A nanobody on bacterial glycerate dehydrogenase: the interface, swap by swap

The patch this binder covers is mostly greasy, with exposed backbone that can accept or donate hydrogen bonds and one acidic side chain near its edge. It belongs to a bacterial glycerate dehydrogenase, an enzyme that interconverts hydroxypyruvate and glycerate; the sequence shown may be one domain of it. The binder is a nanobody, a single antibody domain that reaches its target largely through three loops, CDR1 to CDR3. Every structure and every outcome described here is computed, not measured, and whether any of these designs really binds is unknown.

Target sequence: MVSFEELLASSDIISIHSPLNDKTKNLITMREMKLMKSSAVIVNLGSGGIVNERDLATAVDEGIIAGAAVVVFEKEPLPSDHPYLVMNYPERILLTPHVGWASIQARSRLAGMIVENIKSIL
Starting binder sequence: QVQLVESGGGLVQAGGSLRLSCAASGFTFGIVRMAWYRQAPGKEREWVAAIITGSGTTRYADSVKGRFTISRDNAKNTVYLQMNSLKPEDTAVYYCNVMRLDPDYPSGFYWGQGTQVTVSA

The predicted pose of the binder on its target:
Amino acid sequence: MVSFEELLASSDIISIHSPLNDKTKNLITMREMKLMKSSAVIVNLGSGGIVNERDLATAVDEGIIAGAAVVVFEKEPLPSDHPYLVMNYPERILLTPHVGWASIQARSRLAGMIVENIKSIL
Amino acid sequence: QVQLVESGGGLVQAGGSLRLSCAASGFTFGIVRMAWYRQAPGKEREWVAAIITGSGTTRYADSVKGRFTISRDNAKNTVYLQMNSLKPEDTAVYYCNVMRLDPDYPSGFYWGQGTQVTVSA
């Protein structure tokens, strides 16, 4: 078992599958992202709120991490002033809003394929 | 699919002005952001300006604030970049970009072919 900080620092991809609760809310913030490799990506398949959305947008814009794929959001539809929409470089975050066709299994497969493609380019 | 047609580039002397335009056509549902990027020779592409389609909020890179203005004609899905007080360092290929987001698709990013802007001293 590695510590959470060791996991953050050594991973190329961090994939989140956990439900939202008091222990997982804001589990990944700017503090955690700064521990990650600048080439790393985050994939949030769990729930909106586990990764701080404003911090994720800022971290990706500033190159603290390389990118993200996000299939869950705190609120849908995204408000027009949402941090992901007002980013300088929103193309670095793949957004897949919740849709009825996407089972949990299908969303996991889609997010994994997209991360593999992003990493193959890096 | 979204298709982008850019126009308005050219050669201009320092201190001059140009107006770029970019018309989006095709599947234009769910366009949430329109933007301009630029790439100078030997440099990475950089973001220049963006407009959020819903709110009309505009944002600018520090290097162009006060000189460039992004605007949009909602009826035509056309974005403009008014470039004033041009400097030689503004010389680049300028790319139109749109961000599409809707419930049936992952976010999409669409790029024009680019239009050359050359600012002579």

Numbering runs sequentially along each chain. On the target, the patch includes Leu85, Pro90 and Glu91 in helices, Leu94 and Leu95 in a strand, and Ser80, Val86 to Tyr89 and Pro97 in loops. On the binder, Arg33 (CDR1) and Arg59 (CDR2) reach the Val86 to Asn88 stretch, where framework residues Tyr37 and Trp47 also sit. CDR3 lies over the leucines and prolines. Each step below tests one or more swaps on the incumbent, the best design so far.

Step 1. The swaps are R59N, in CDR2, and L101V, in CDR3. Arg59 hydrogen-bonds through its side chain to the backbone of target Val86 and to Asn88, and rests against Val86; Leu101 packs against target Leu95 and Pro97. With R59N and L101V, the binder is predicted to hold the target much less firmly, so the incumbent stays. The new contacts cannot be modelled with confidence. Asn is shorter than Arg and uncharged, which may cost the bonds at position 59, but the pair cannot be separated.

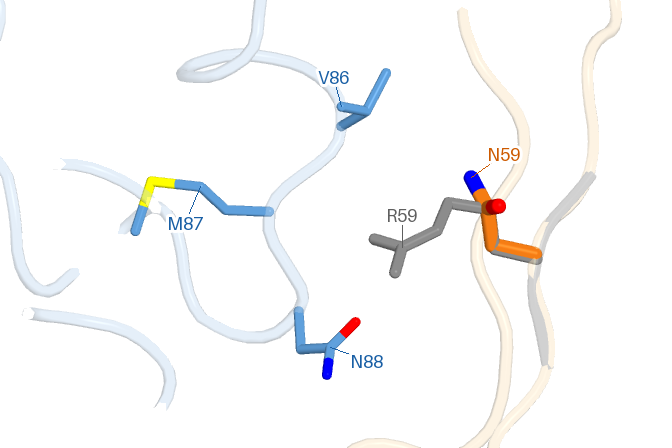
Close-up of R59N near target residues Val86, Met87 and Asn88, with the old side chain gray, the new one orange and the target blue; the variant is laid onto the earlier pose. In every panel, a dashed line is a polar contact in that particular model; the text counts only contacts that most of the models share.

Step 2. Three CDR3 swaps come together: M99F, L101F and F109G. Met99 packs on target Leu85 and Pro90, Leu101 on Leu95 and Pro97, and Phe109 on Pro90 and Glu91. Note on M99F, L101F and F109G: predicted binding goes down, and the incumbent is kept. No reliable picture of the new contacts emerges. Gly has no side chain, so F109G probably gives up the packing there, though the share of each swap is unknown.

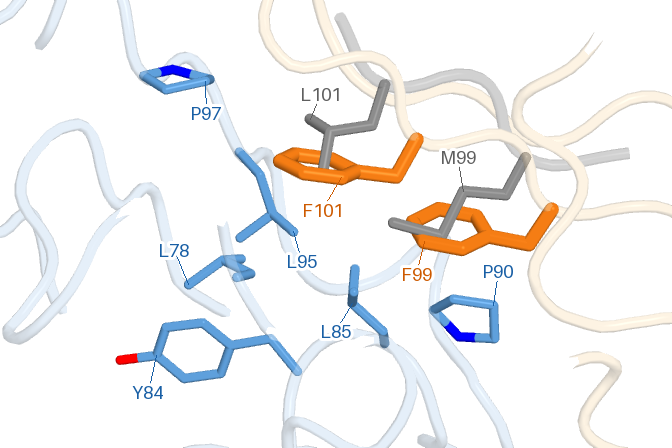
Close-up of M99F and L101F with target residues Leu78, Tyr84, Leu85, Pro90, Leu95 and Pro97.

Step 3. The single swap is V32A, in CDR1. Val32 makes only slight contact with target Leu85. For the binder carrying V32A, the predicted association with the target is strongly disfavored relative to the incumbent, which remains in place. The model of the variant is too uncertain to read contacts from. Ala offers less greasy surface to Leu85, but so light a contact does not fully explain so large a predicted drop.

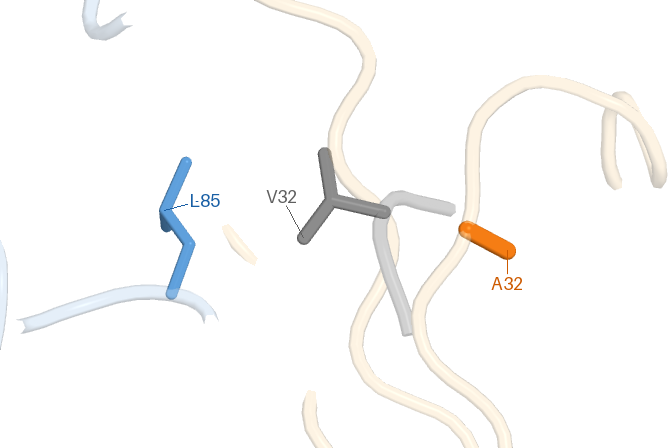
Close-up of V32A beside target residue Leu85.

Step 4. The swaps are R59V, L101F and S107E. Arg59 has its bonds to Val86 and Asn88, and Leu101 its packing on Leu95 and Pro97. Ser107, in CDR3, pairs backbone to backbone with target Leu95, adds a side-chain hydrogen bond to that residue's backbone, and packs on it. The R59V, L101F and S107E substitutions together greatly reduce predicted affinity for the target, and none is carried forward. The new contacts are unresolved. Val cannot hydrogen-bond through its side chain as Arg does, which may be part of the loss.

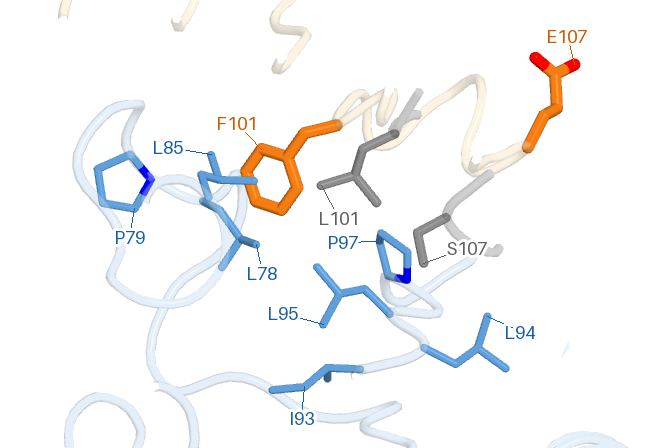
Close-up of L101F and S107E, laid onto the earlier pose, with target residues Leu78, Pro79, Leu85, Ile93, Leu94, Leu95 and Pro97.

Step 5. M99R is tested alone. Met99 sits in CDR3 against target Leu85 and Pro90, both greasy. Modeling suggests that, upon M99R, the binder loses a great deal of affinity for the target; Met99 is retained. Where the Arg would settle is not clear from the model. The likely problem is a positive charge placed where the neighbors are apolar.

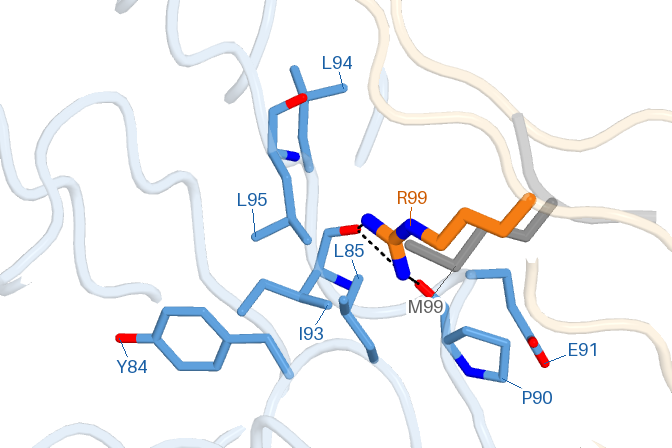
Close-up of M99R with target residues Tyr84, Leu85, Pro90, Glu91, Ile93, Leu94 and Leu95.

Step 6. Three more CDR3 swaps arrive as a set: L101I, D104G and S107Q. Leu101 packs on target Leu95 and Pro97, Asp104 has no steady contact with the target, and Ser107 bonds to and packs on Leu95. With L101I, D104G and S107Q, the binder is predicted to hold the target less firmly, and the incumbent is unchanged. The new contacts are not modelled with confidence, so nothing here explains the drop or assigns it to one swap.

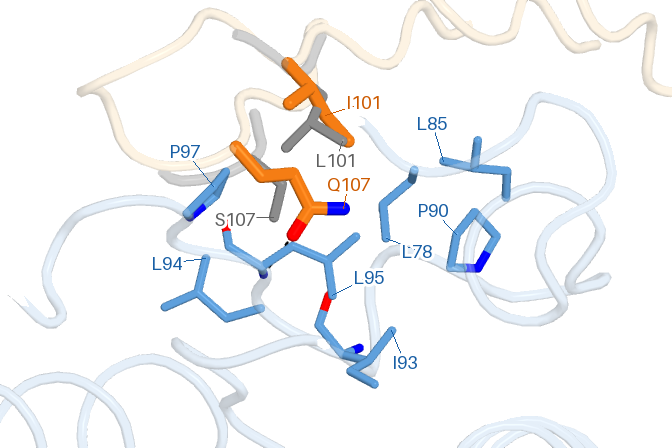
Close-up of L101I and S107Q with target residues Leu78, Leu85, Pro90, Ile93, Leu94, Leu95 and Pro97.

Step 7. The swaps are V32F, in CDR1, and G108H, in CDR3. Val32 only grazes target Leu85, and Gly108 has no steady contact. Note on V32F and G108H: predicted binding goes up, and both become part of the new incumbent. Phe32 now packs on Leu85, while His108 still finds no steady partner. Framework Trp111 gains packing on target Glu91. In exchange, Arg33 drops its bond to the Met87 backbone, Arg59 its packing on Val86, and Met99 its packing on Leu85. A larger, aromatic side chain against Leu85 is the likeliest benefit, though His108 cannot be ruled out.

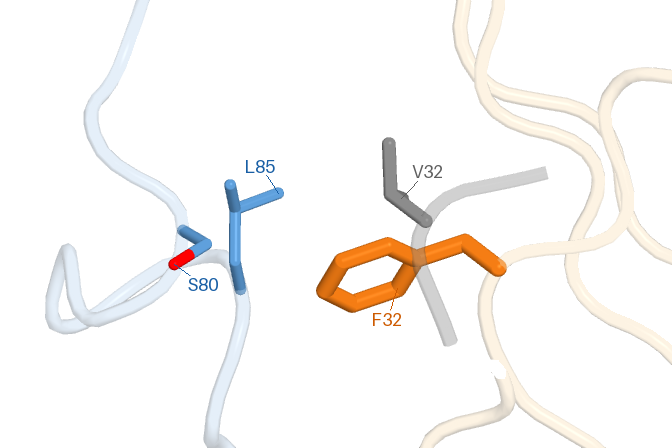
Close-up of V32F with target residues Ser80 and Leu85.

Step 8. F32D, R33T and F109A are made together. Phe32 packs on target Leu85; Arg33 hydrogen-bonds through its side chain to the backbone of Asn88 and packs on Pro90; Phe109 packs on Pro90 and Glu91. For the binder carrying F32D, R33T and F109A, the predicted association is strongly disfavored relative to the incumbent, which stays. No dependable contacts can be read for the new residues. A charged Asp facing greasy Leu85 is one plausible cause among three.

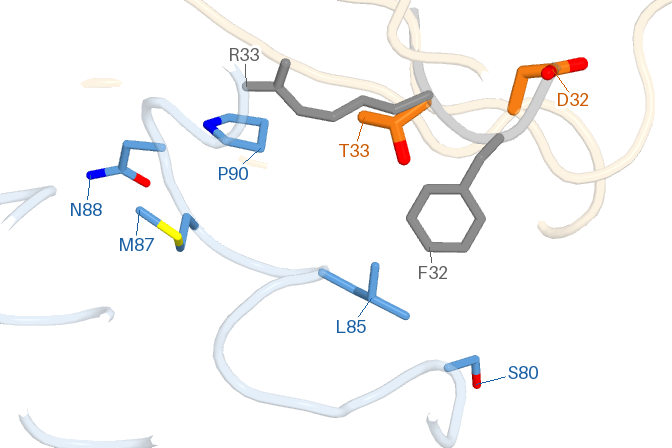
Close-up of F32D and R33T, laid onto the earlier pose, with target residues Ser80, Leu85, Met87, Asn88 and Pro90.

Step 9. The swaps are F32N and S107I. Phe32 covers target Leu85, and Ser107 holds Leu95 by backbone pairing, a side-chain hydrogen bond and packing. The F32N and S107I substitutions greatly reduce predicted affinity for the target, so neither is kept. The modelled contacts are again too unsure to use. Ile cannot make a side-chain hydrogen bond as Ser does, which may contribute, but F32N changes at the same time.

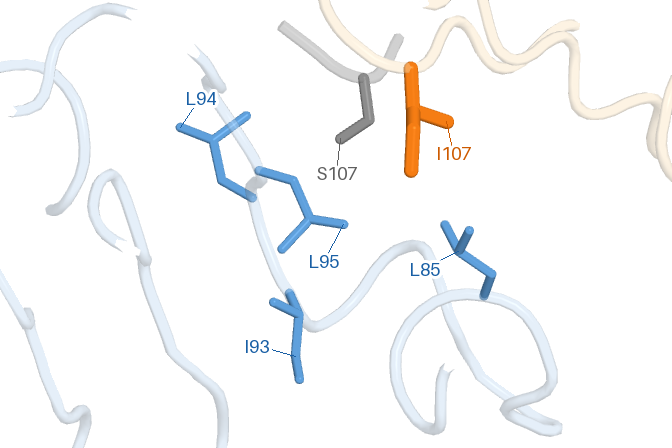
Close-up of S107I with target residues Leu85, Ile93, Leu94 and Leu95.

Step 10. P106I is tested alone, in CDR3. Pro106 packs on target Thr96. Modeling suggests that, upon P106I, the binder gains affinity for the target, and Ile106 joins the incumbent. Ile106 itself makes only light contact with Leu95 and Pro97. The larger change is next door: Tyr105 of the binder now packs on target Phe73, Glu76 and Pro77. The gain may therefore come through the neighbor rather than through Ile106's own contacts.

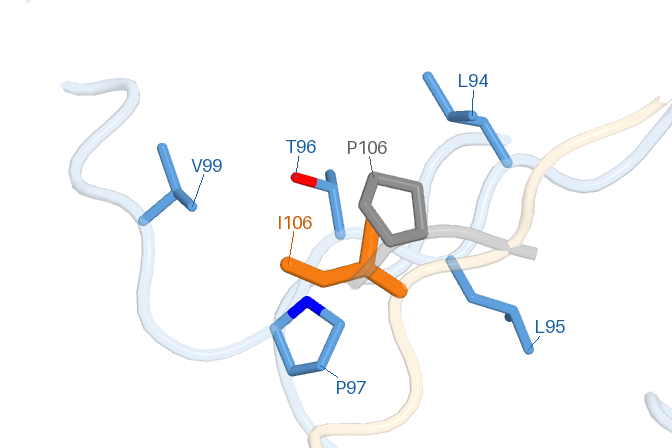
Close-up of P106I with target residues Leu94, Leu95, Thr96, Pro97 and Val99.

Step 11. The swaps are R33A and I106V. Arg33 bonds to the backbone of target Asn88 and packs on Pro90; Ile106 lightly touches Leu95 and Pro97. With R33A and I106V, the binder is predicted to hold the target far less firmly, and the incumbent carries on unaltered. The variant's contacts are not reliably placed. Ala is small and uncharged and cannot replace Arg's hydrogen bond, a probable cause, though I106V is not tested separately.

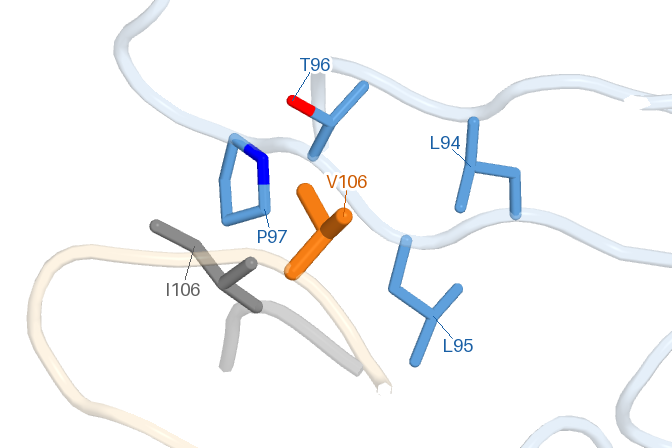
Close-up of I106V, laid onto the earlier pose, with target residues Leu94, Leu95, Thr96 and Pro97.

Step 12. F32R, T53M and S107L are combined. Phe32 packs on target Leu85, Thr53 in CDR2 has no steady contact, and Ser107 bonds to and packs on Leu95. Note on F32R, T53M and S107L: predicted binding goes down, and the incumbent holds its place. This time the contacts can be read. Arg32 hydrogen-bonds to the backbone of Ser80 but leaves Leu85, Met53 still finds nothing steady, and Leu107 keeps only its packing on Leu95. Tyr105 also loses Glu76. The lost hydrogen bonding at position 107 is a reasonable suspect, not a proven one.

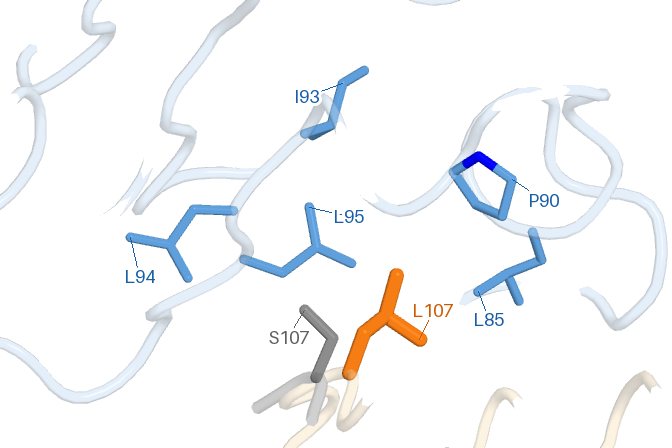
Close-up of S107L with target residues Leu85, Pro90, Ile93, Leu94 and Leu95.

Step 13. R59Y is the only swap. Arg59 hydrogen-bonds to the backbone of target Val86 and to Asn88. For the binder carrying R59Y, the predicted association is strongly disfavored relative to the incumbent, and Arg59 stays. Tyr59 only brushes Val86, with both hydrogen bonds gone, and Tyr105 loses its packing on Glu76. Tyr is polar but uncharged, and here it does not appear to stand in for Arg.

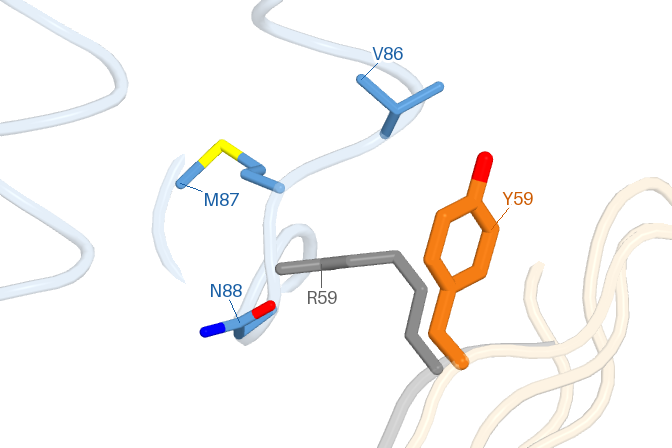
Close-up of R59Y with target residues Val86, Met87 and Asn88.

Step 14. R33M is also tested alone. Arg33 bonds to the backbone of target Asn88 and packs on Pro90. The R33M substitution greatly reduces predicted affinity for the target, and it is not carried forward. The model gives no dependable contacts for Met33. Met is long and flexible but uncharged, so it probably cannot supply the hydrogen bond that Arg makes.

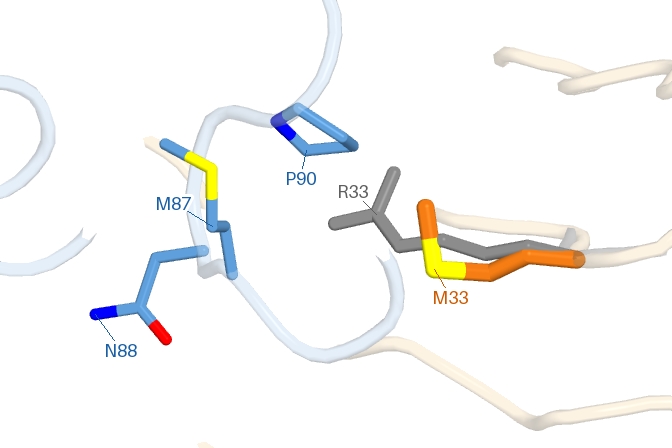
Close-up of R33M, laid onto the earlier pose, with target residues Met87, Asn88 and Pro90.

Step 15. The swaps are F29S in CDR1, with D102T and S107N in CDR3. Phe29 and Asp102 have no steady contact with the target; Ser107 bonds to and packs on Leu95. Modeling suggests that, upon F29S, D102T and S107N, the binder gains affinity for the target, and all three enter the incumbent. Ser29 and Thr102 still touch nothing steadily. Asn107 keeps the backbone pairing and packing on Leu95, and its side chain now hydrogen-bonds to the backbones of both Ile93 and Leu95. That extra bond is the likely source of the gain, although the other two swaps may matter indirectly.

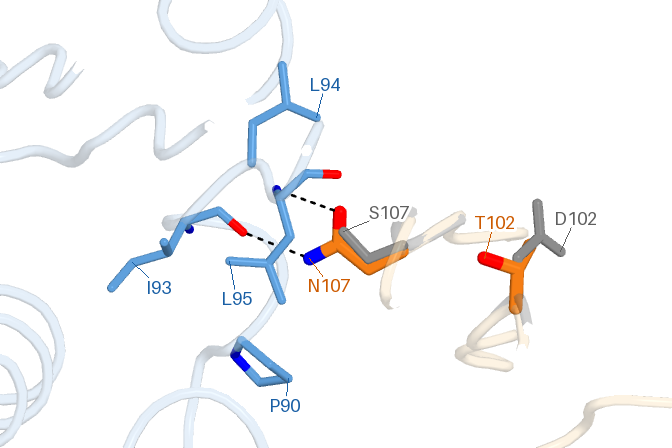
Close-up of D102T and S107N with target residues Pro90, Ile93, Leu94 and Leu95.

Step 16. The swaps are R59L and Y105N. In the incumbent, Arg59 bonds to the backbones of target Val86 and Met87 and to Asn88, while Tyr105 packs on Phe73, Glu76, Pro77 and Leu78 and hydrogen-bonds to the backbone of Leu78. With R59L and Y105N, the binder is predicted to hold the target far less firmly, and both are dropped. The whole pose shifts. Leu59 packs on Ser80, Asp81 and Val86, and Asn105 barely reaches Leu95 and Thr96. Arg33 trades Asn88 and Pro90 for the Leu85 backbone, and Tyr37 moves its backbone bond from Asn88 to Met87. Losing Arg59's hydrogen bonds probably hurts, but Y105N may share the blame.

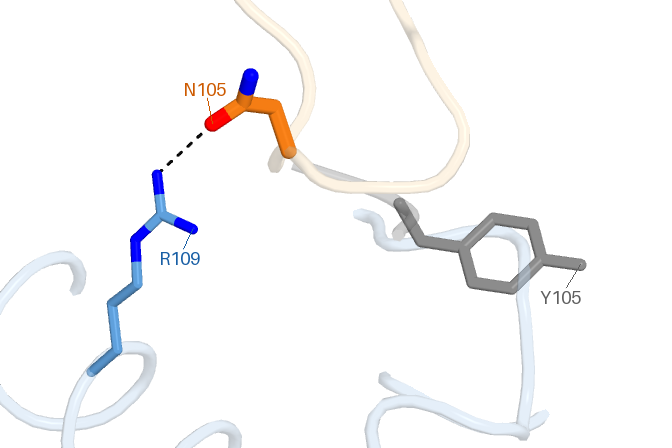
Close-up of Y105N near target residue Arg109, with the old binder laid onto the new pose.

Step 17. R33W and R59V are made together. Arg33 bonds to the backbone of target Asn88 and packs on Pro90; Arg59 bonds to the backbones of Val86 and Met87 and to Asn88. Note on R33W and R59V: predicted binding goes down sharply, and the incumbent is retained. The new contacts are not confidently modelled. Both swaps remove a positive charge and hydrogen-bonding capacity, which fits the loss without dividing it between them.

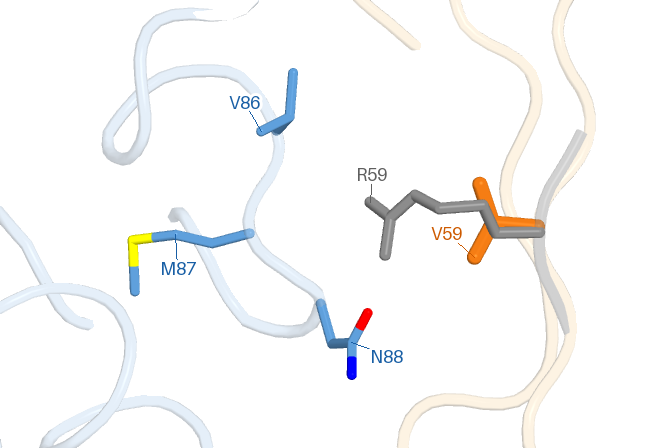
Close-up of R59V, laid onto the earlier pose, with target residues Val86, Met87 and Asn88.

The best design overall is the incumbent from step 15. It differs from the start by F29S, V32F, D102T, P106I, S107N and G108H, and is predicted to bind far better than the start.

Final binder sequence: QVQLVESGGGLVQAGGSLRLSCAASGFTSGIFRMAWYRQAPGKEREWVAAIITGSGTTRYADSVKGRFTISRDNAKNTVYLQMNSLKPEDTAVYYCNVMRLTPDYINHFYWGQGTQVTVSA

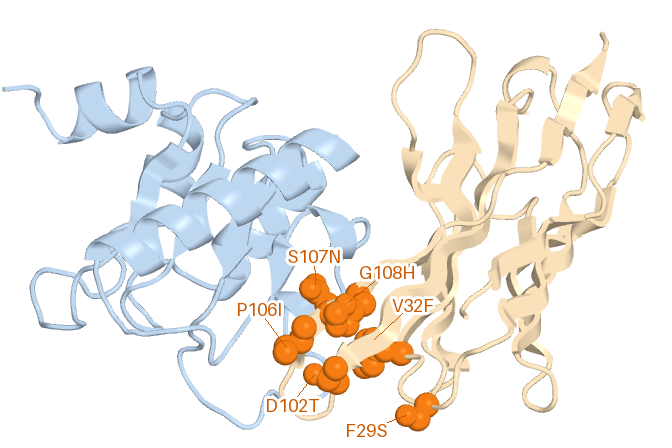
The whole final complex, with the target pale blue, the binder pale orange and the side chains that differ from the start shown as orange spheres.

What does this target want from a binder? Above all, the predictions favor arginine at positions 33 and 59, where hydrogen bonds reach the Val86 to Asn88 stretch. R33M and R59Y each fail alone, and every other replacement tried at either position sits in a losing combination. Uncharged side chains there are best avoided.

Position 32 favors a large, greasy side chain against Leu85. Phe does well, though it arrives with G108H; Ala fails alone, and Asp, Asn and Arg all appear in losing sets. Position 99 favors keeping Met and avoiding a positive charge.

Position 107 seems to want a compact polar side chain that can bond to the strand's backbone at Ile93 and Leu95. Asn fits best so far, but it came with two other swaps, and Glu, Gln, Ile and Leu were tried only in company. Being polar is evidently not enough, since the set containing Gln also loses. Ile at 106 is favored on its own evidence, apparently by letting Tyr105 settle on Phe73, Glu76 and Pro77. An aromatic at 105 therefore looks worth keeping, though its only replacement was tested beside R59L.

Leu101 and Phe109 are sensible to leave alone, since every set that changes them loses, but neither was tested singly. Tyr37 and Trp47 hold Asn88 and Tyr89 throughout the final interface and were never swapped, so their importance is inferred from contacts alone.